# Substitutions in a minibinder against Salmolysin

The target was Salmolysin, from Ruminococcus.

Target sequence: MENADCGYRNEDEHIGRYINHLSKTLRYTTNAMMMKQGEIITGEQCRIIFYIAHRTAHGECVYQRDLEDDFGVKRSSVASILGNLEKSGYIARSVCEEDARIKRITLTEKGLRTSKQMYDNICRLEQYLSNGMTSHEREEFIRLMKLAIENLEKFKEE

Starting binder sequence: SDKDQREMIKLMAELFKLLKKVLKYLKKRLKEMPEGGSDEKDEEEIENKIENVEQLMQEVKDDADDLSEEDKKMFERLAEEAQ

The two are predicted to dock like this:
Amino acid sequence: MENADCGYRNEDEHIGRYINHLSKTLRYTTNAMMMKQGEIITGEQCRIIFYIAHRTAHGECVYQRDLEDDFGVKRSSVASILGNLEKSGYIARSVCEEDARIKRITLTEKGLRTSKQMYDNICRLEQYLSNGMTSHEREEFIRLMKLAIENLEKFKEE
Amino acid sequence: SDKDQREMIKLMAELFKLLKKVLKYLKKRLKEMPEGGSDEKDEEEIENKIENVEQLMQEVKDDADDLSEEDKKMFERLAEEAQ
């Protein structure tokens, strides 16, 4: 029996199309919300600010190497993004007293306000995303998204 | 569906138009700043904002390059509409 019959006949049946569409819509909507609130930051900058805010709120120190490891970006790309964030006043960098090669990253007051603003925007958008879903449907949606992520991770190992 | 795709393209175009307006404003502010003035920090902030706007505009352009030729023409038309 031909397994290619799991193929979907048109784009309306492709899970990837809807995931890609939703992801782009969220990104454009979030960018517009932030700009109206006086913030001009890229999606990658947002994710880095969130990462630092989350780790710091849990009492953890954040180092530049952690960003290189967790975001899968090249070291040179991380340095450029952190430089922009520092010049824009969102983060501060300091060297560790014991080893000057180790750079610690913290949020400034501006960075903290921005992360809270981002969090509030995400919470508002989450309410709209789940509008019309029952609690069960929402839980199933999350479960199915996690399953799809696991399937892609399995594909990479092959 | 075609409706969902058309709505996304409209959102892309509206964001791109907003970004273009903001970029024009920031470049004008940068050009009007006095050379060697006391506001070096303000100049750096504007330059960084310009970089961020340009990156956001490039992200929209990259997304538009993935569209069909017909959809890309629609995006370009909507992005050039008078405000």

All structures and outcomes described here came from computational prediction, and no affinity was measured.

## Lys49Arg

Predicted binding by the Lys49Arg variant resembled that of the parent sequence, here the starting binder. Both helix 2 side chains packed against target Ile40. Arginine added a hydrogen bond to the backbone of target Gly38 but brought its positive charge near target Lys110, possibly offsetting the gain.

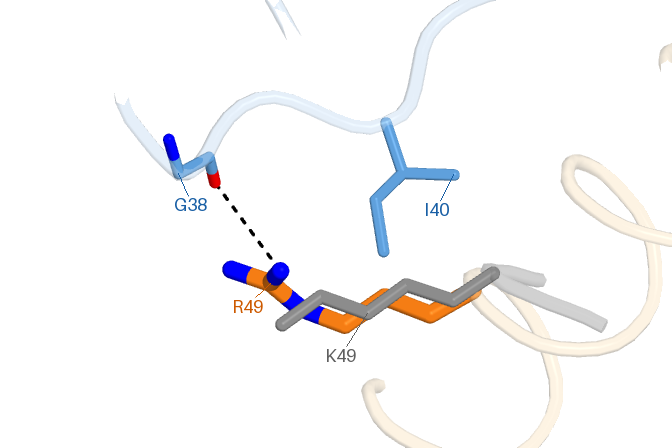
Lys49Arg beside target Gly38 and Ile40, with the old side chain gray, the new one orange and target residues blue. The close-ups each come from a single predicted structure, whose polar contacts are dashed; the discussion ignores those that don't recur across predictions.

## Leu15Glu

With Leu15Glu, computed binding came out about equal to the parent's. On helix 1, leucine had rested against target Tyr28 and Asn31. Glutamate kept the tyrosine contact and hydrogen-bonded to the asparagine, apparently an even trade.

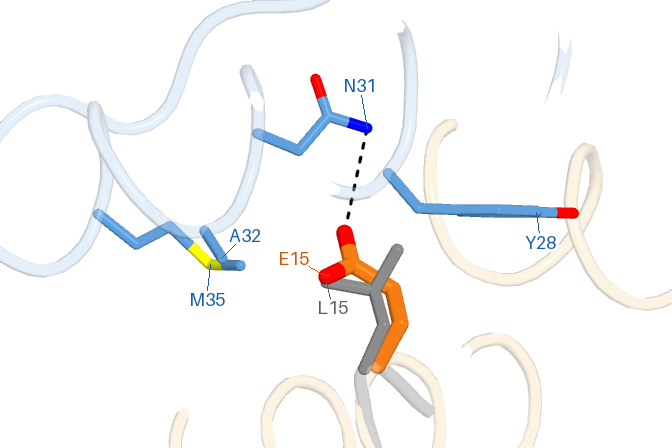
Leu15Glu with target Tyr28, Asn31, Ala32 and Met35.

## Asn52Leu + Asp63Glu

The Asn52Leu + Asp63Glu variant was predicted to associate far less readily than the parent sequence, and could not be placed reliably on the target. Both positions lay on helix 2. Asn52 had hydrogen-bonded to target Gln45, Asn84 and the Ile40 backbone, while Asp63 had formed a salt bridge with target Arg27 and a hydrogen bond with Tyr28. Leucine lacks a polar side chain and glutamate extends the charge farther, so either could have been responsible.

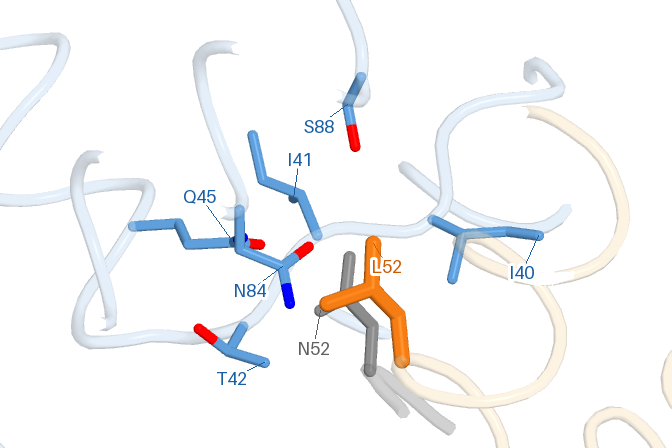
Asn52Leu with target Ile40, Thr42, Gln45 and Asn84.

## Met8Leu + Lys49Arg

The Met8Leu + Lys49Arg variant was expected to bind about as well as the parent sequence. On helix 1, leucine reproduced methionine's packing against target His21, Lys24 and Tyr28, and Arg49 retained the contact with target Ile40.

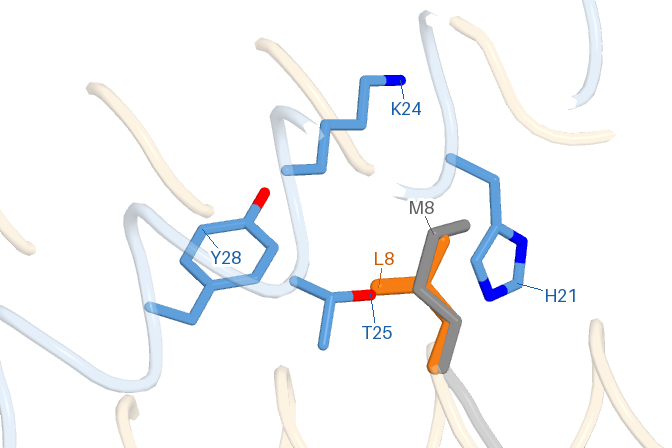
Met8Leu with target His21, Lys24, Thr25 and Tyr28.

## Leu18Ser

Leu18Ser seemed not to matter for predicted binding. The helix 1 leucine had packed against target Met35, which the small serine only grazed. Binder Leu19 and Val22 also lay against that methionine, perhaps making one contact dispensable.

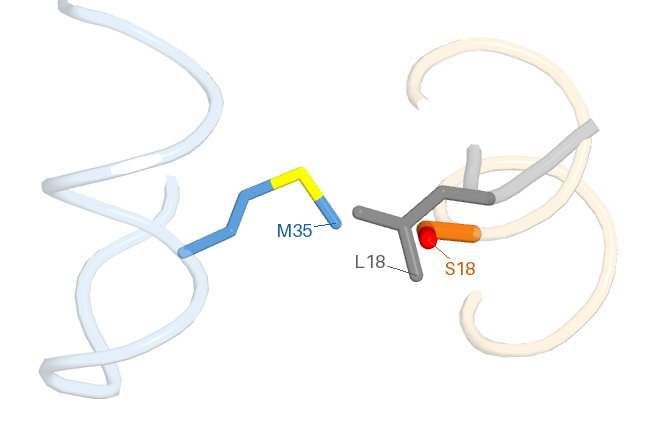
Leu18Ser beside target Met35.

## Asp4Arg

Predicted binding by the Asp4Arg variant surpassed that of the parent sequence, and the substitution was carried forward. Near the start of helix 1, aspartate had only brushed target His21, and arginine made similarly faint contact with target Tyr18 and His21. These contacts did not explain the gain.

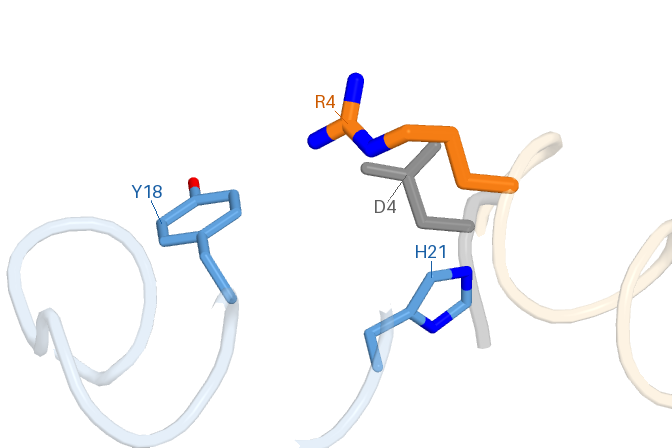
Asp4Arg near target Tyr18 and His21.

## Asn52Phe

With Asn52Phe, modelled binding came out about equal to that of the new parent. Phenylalanine gave up the hydrogen bonds to target Gln45 and the Ile40 backbone but packed against target Met34, Ile40, Ile41 and Thr42. Broader nonpolar contact may have compensated, suggesting that this position did not strictly need a polar side chain.

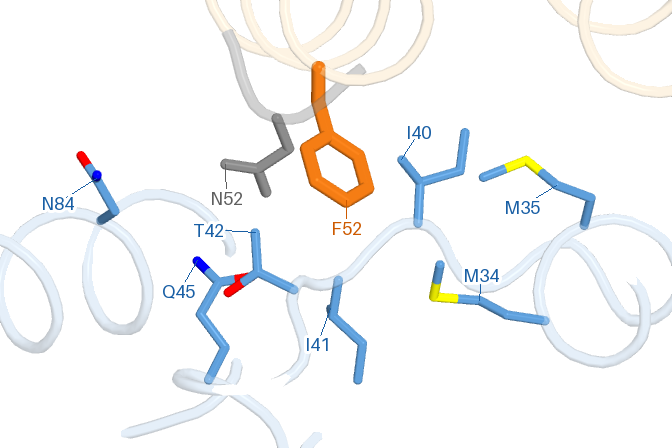
Asn52Phe with target Met34, Ile40, Ile41, Thr42 and Gln45.

## Glu40Lys

The Glu40Lys variant was predicted to associate as readily as the parent sequence. Neither side chain at this helix 2 position made lasting contact with the target, which probably explained the indifference to charge reversal.

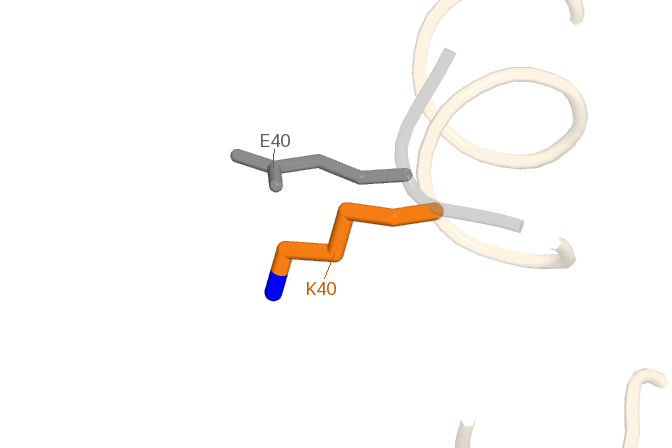
Glu40Lys, with no target residue close enough to be drawn.

## Asn48Ala

The Asn48Ala variant was expected to bind more avidly than the parent sequence, and this design replaced it. The helix 2 asparagine had packed against target Asn84 and Lys87. With alanine, the binder backbone hydrogen-bonded to target Asn84, and binder Asp63 regained an earlier contact with target Lys24. Removing a polar side chain that formed no hydrogen bond to the target in this parent may have helped.

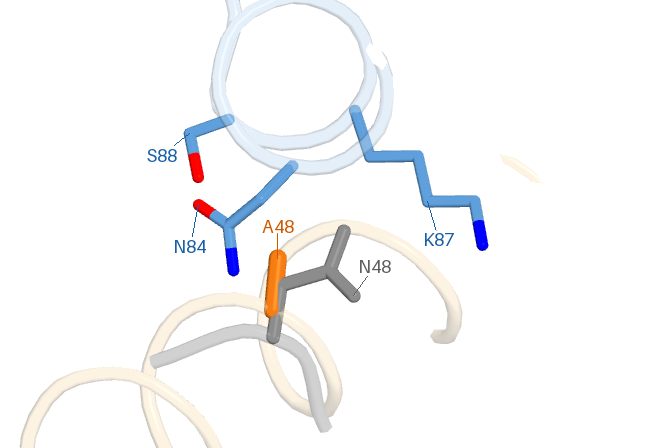
Asn48Ala with target Asn84, Lys87 and Ser88.

## Arg4Glu + Met8Leu

Arg4Glu + Met8Leu appeared to make no difference to computed binding. Arg4 had sat near the like charge of target Arg17, whereas glutamate just grazed target Tyr18 and His21. Leu8 again preserved methionine's contacts. The result argued against positive charge as the reason for the earlier gain at binder position 4.

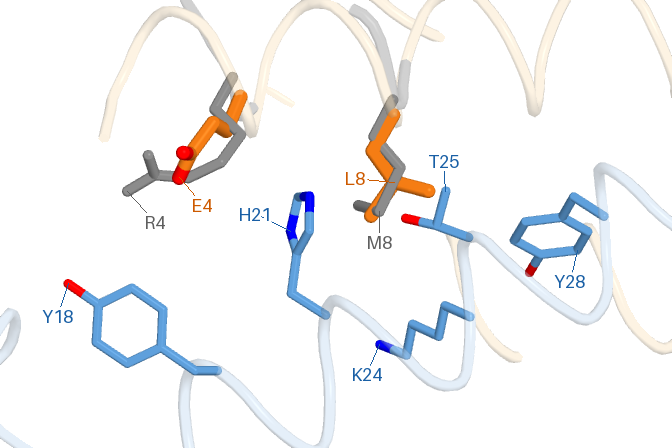
Arg4Glu + Met8Leu with target Tyr18, His21, Lys24 and Tyr28.

## Ala48Ile + Val60Leu

Predicted binding by the Ala48Ile + Val60Leu variant exceeded that of the parent sequence, and both substitutions were kept. Ile48 packed against target Asn84 and Lys87, although the hydrogen bonds to Asn84 from the position 48 backbone and from binder Glu51 and Asn52 disappeared. Farther along helix 2, Val60 had scarcely reached target Tyr28, and the longer leucine settled against it. This design alone could not apportion the credit.

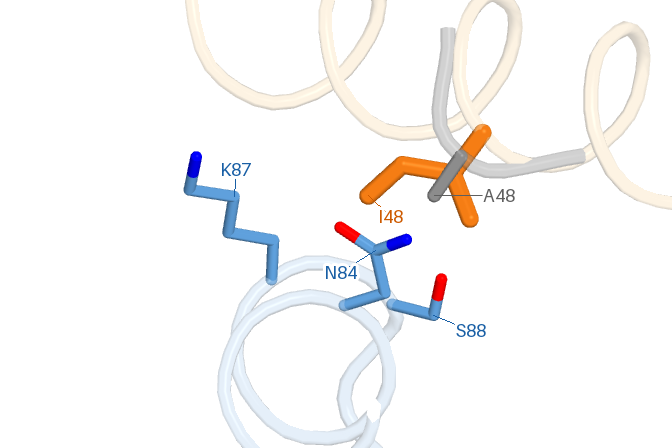
Ala48Ile with target Asn84, Lys87 and Ser88.

## Asp63Ala

With Asp63Ala, predicted binding came out far weaker than for the parent sequence. Aspartate had formed a salt bridge with target Arg27 and both hydrogen-bonded to and packed against target Tyr28. Alanine kept only a glancing contact with the tyrosine. The carboxylate therefore appeared to be an anchor, and its displacement might also have explained the loss with Asn52Leu + Asp63Glu.

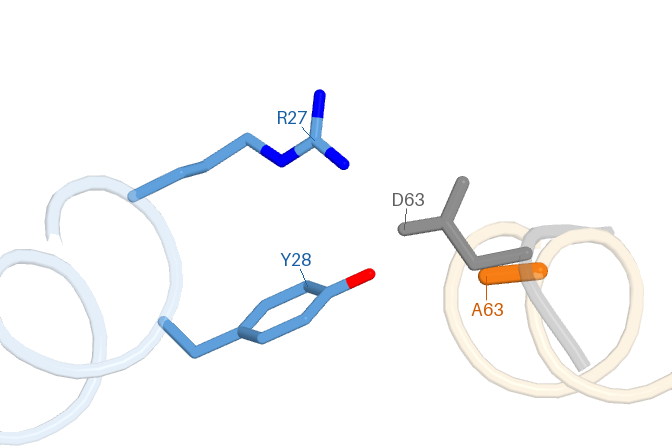
Asp63Ala with target Arg27 and Tyr28.

## Met8Trp + Leu19Ile

The Met8Trp + Leu19Ile variant was predicted to associate far less readily than the parent sequence. Tryptophan kept methionine's packing partners and added hydrogen bonds to target His21 and Thr25. Ile19 still touched target Met35, but binder Val22 no longer did. The contacts did not account for so large a drop. The bulky indole or the β-branched isoleucine may have disturbed helix 1, but neither was tested alone.

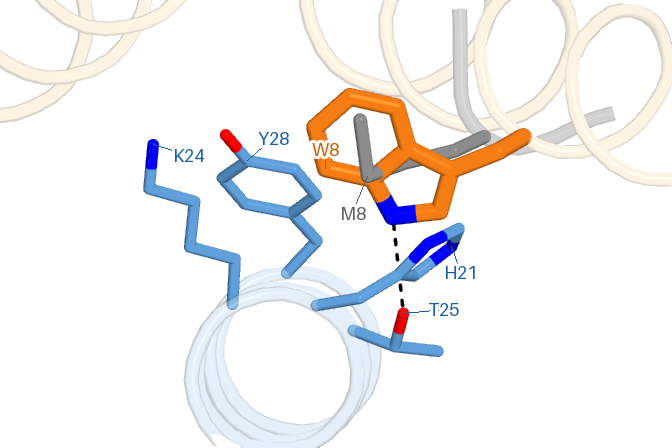
Met8Trp with target His21, Lys24, Thr25 and Tyr28.

## Ile48Ala

The Ile48Ala variant was expected to bind about as well as the parent sequence, which was retained. Packing against target Asn84 and Lys87 gave way to the restored hydrogen bonds with Asn84. Because this reversion kept Leu60, it pointed to Val60Leu and its contact with target Tyr28 as the source of the pair's earlier gain.

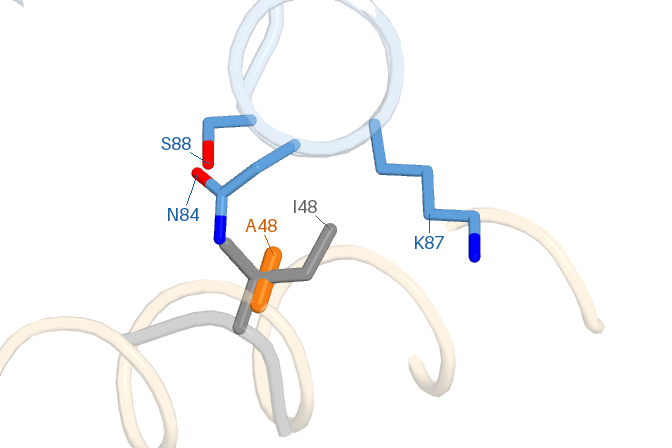
Ile48Ala with target Asn84, Lys87 and Ser88.

## Glu69Pro

Glu69Pro seemed to leave predicted binding unchanged. Neither residue engaged the target persistently. Proline can disrupt helices but is often accommodated in their first turn, which may have applied here at the start of helix 3.

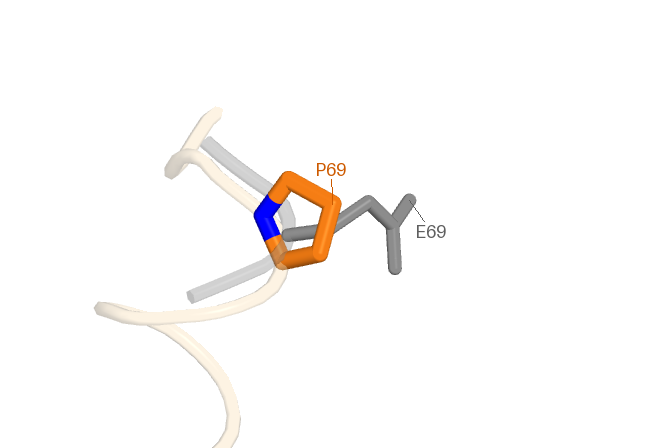
Glu69Pro, with no target residue near enough to be shown.

## Glu45Tyr + Lys49Arg

Predicted binding by the Glu45Tyr + Lys49Arg variant trailed that of the parent sequence. On helix 2, tyrosine exchanged glutamate's salt bridge with target Lys110 for packing against target Ser88, while Arg49 stayed against target Ile40. A new salt bridge from binder Glu44 to target Lys87 did not make up the difference. Since Lys49Arg had been neutral in an earlier parent, losing Glu45 was the likelier cause.

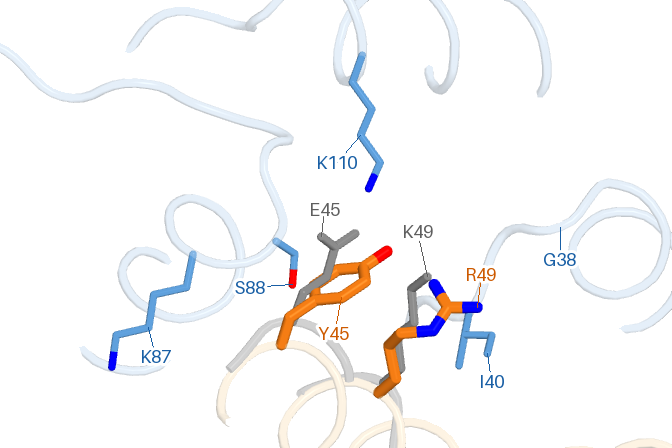
Glu45Tyr + Lys49Arg with target Ile40, Lys87, Ser88 and Lys110.

## The final design and the target's preferences

The best design carried Asp4Arg + Asn48Ile + Val60Leu. It had a confidently modelled interface and was predicted to bind far better than the starting binder.

Final binder sequence: SDKRQREMIKLMAELFKLLKKVLKYLKKRLKEMPEGGSDEKDEEEIEIKIENVEQLMQELKDDADDLSEEDKKMFERLAEEAQ

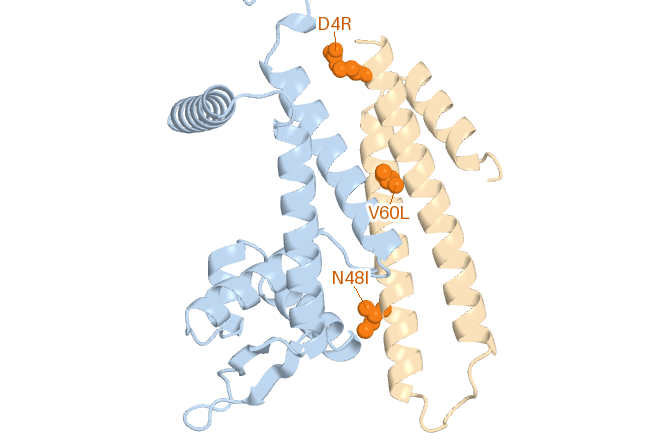
The whole final complex, with the target pale blue, the binder pale orange and side chains that differ from the start as orange spheres.

The predictions favored nonpolar packing around target Tyr28, supplied by binder Met8, Leu11, Met12, Leu15 and Leu60. Leucine appeared better than valine at position 60 and could stand in for methionine at position 8, while position 15 also accepted glutamate. A second patch, target Met35 and Ile40, was covered by binder Leu18, Leu19, Val22, Lys49 and Asn52, although Leu18 was dispensable.

They also favored two acidic binder residues: most clearly Asp63, facing target Arg27 and Tyr28, and probably Glu45, facing target Lys110. Binder position 48 did well with alanine or isoleucine, and position 52 accepted either asparagine's hydrogen bonds or phenylalanine's packing. Arginine beat aspartate at position 4 for unclear reasons, while the substitutions at binder positions 40 and 69, away from the target, had no evident effect.

The changes to avoid, by these predictions, were removal of either acidic anchor and the pairs Asn52Leu + Asp63Glu and Met8Trp + Leu19Ile. Extra hydrogen bonds alone were no guarantee of better predicted binding.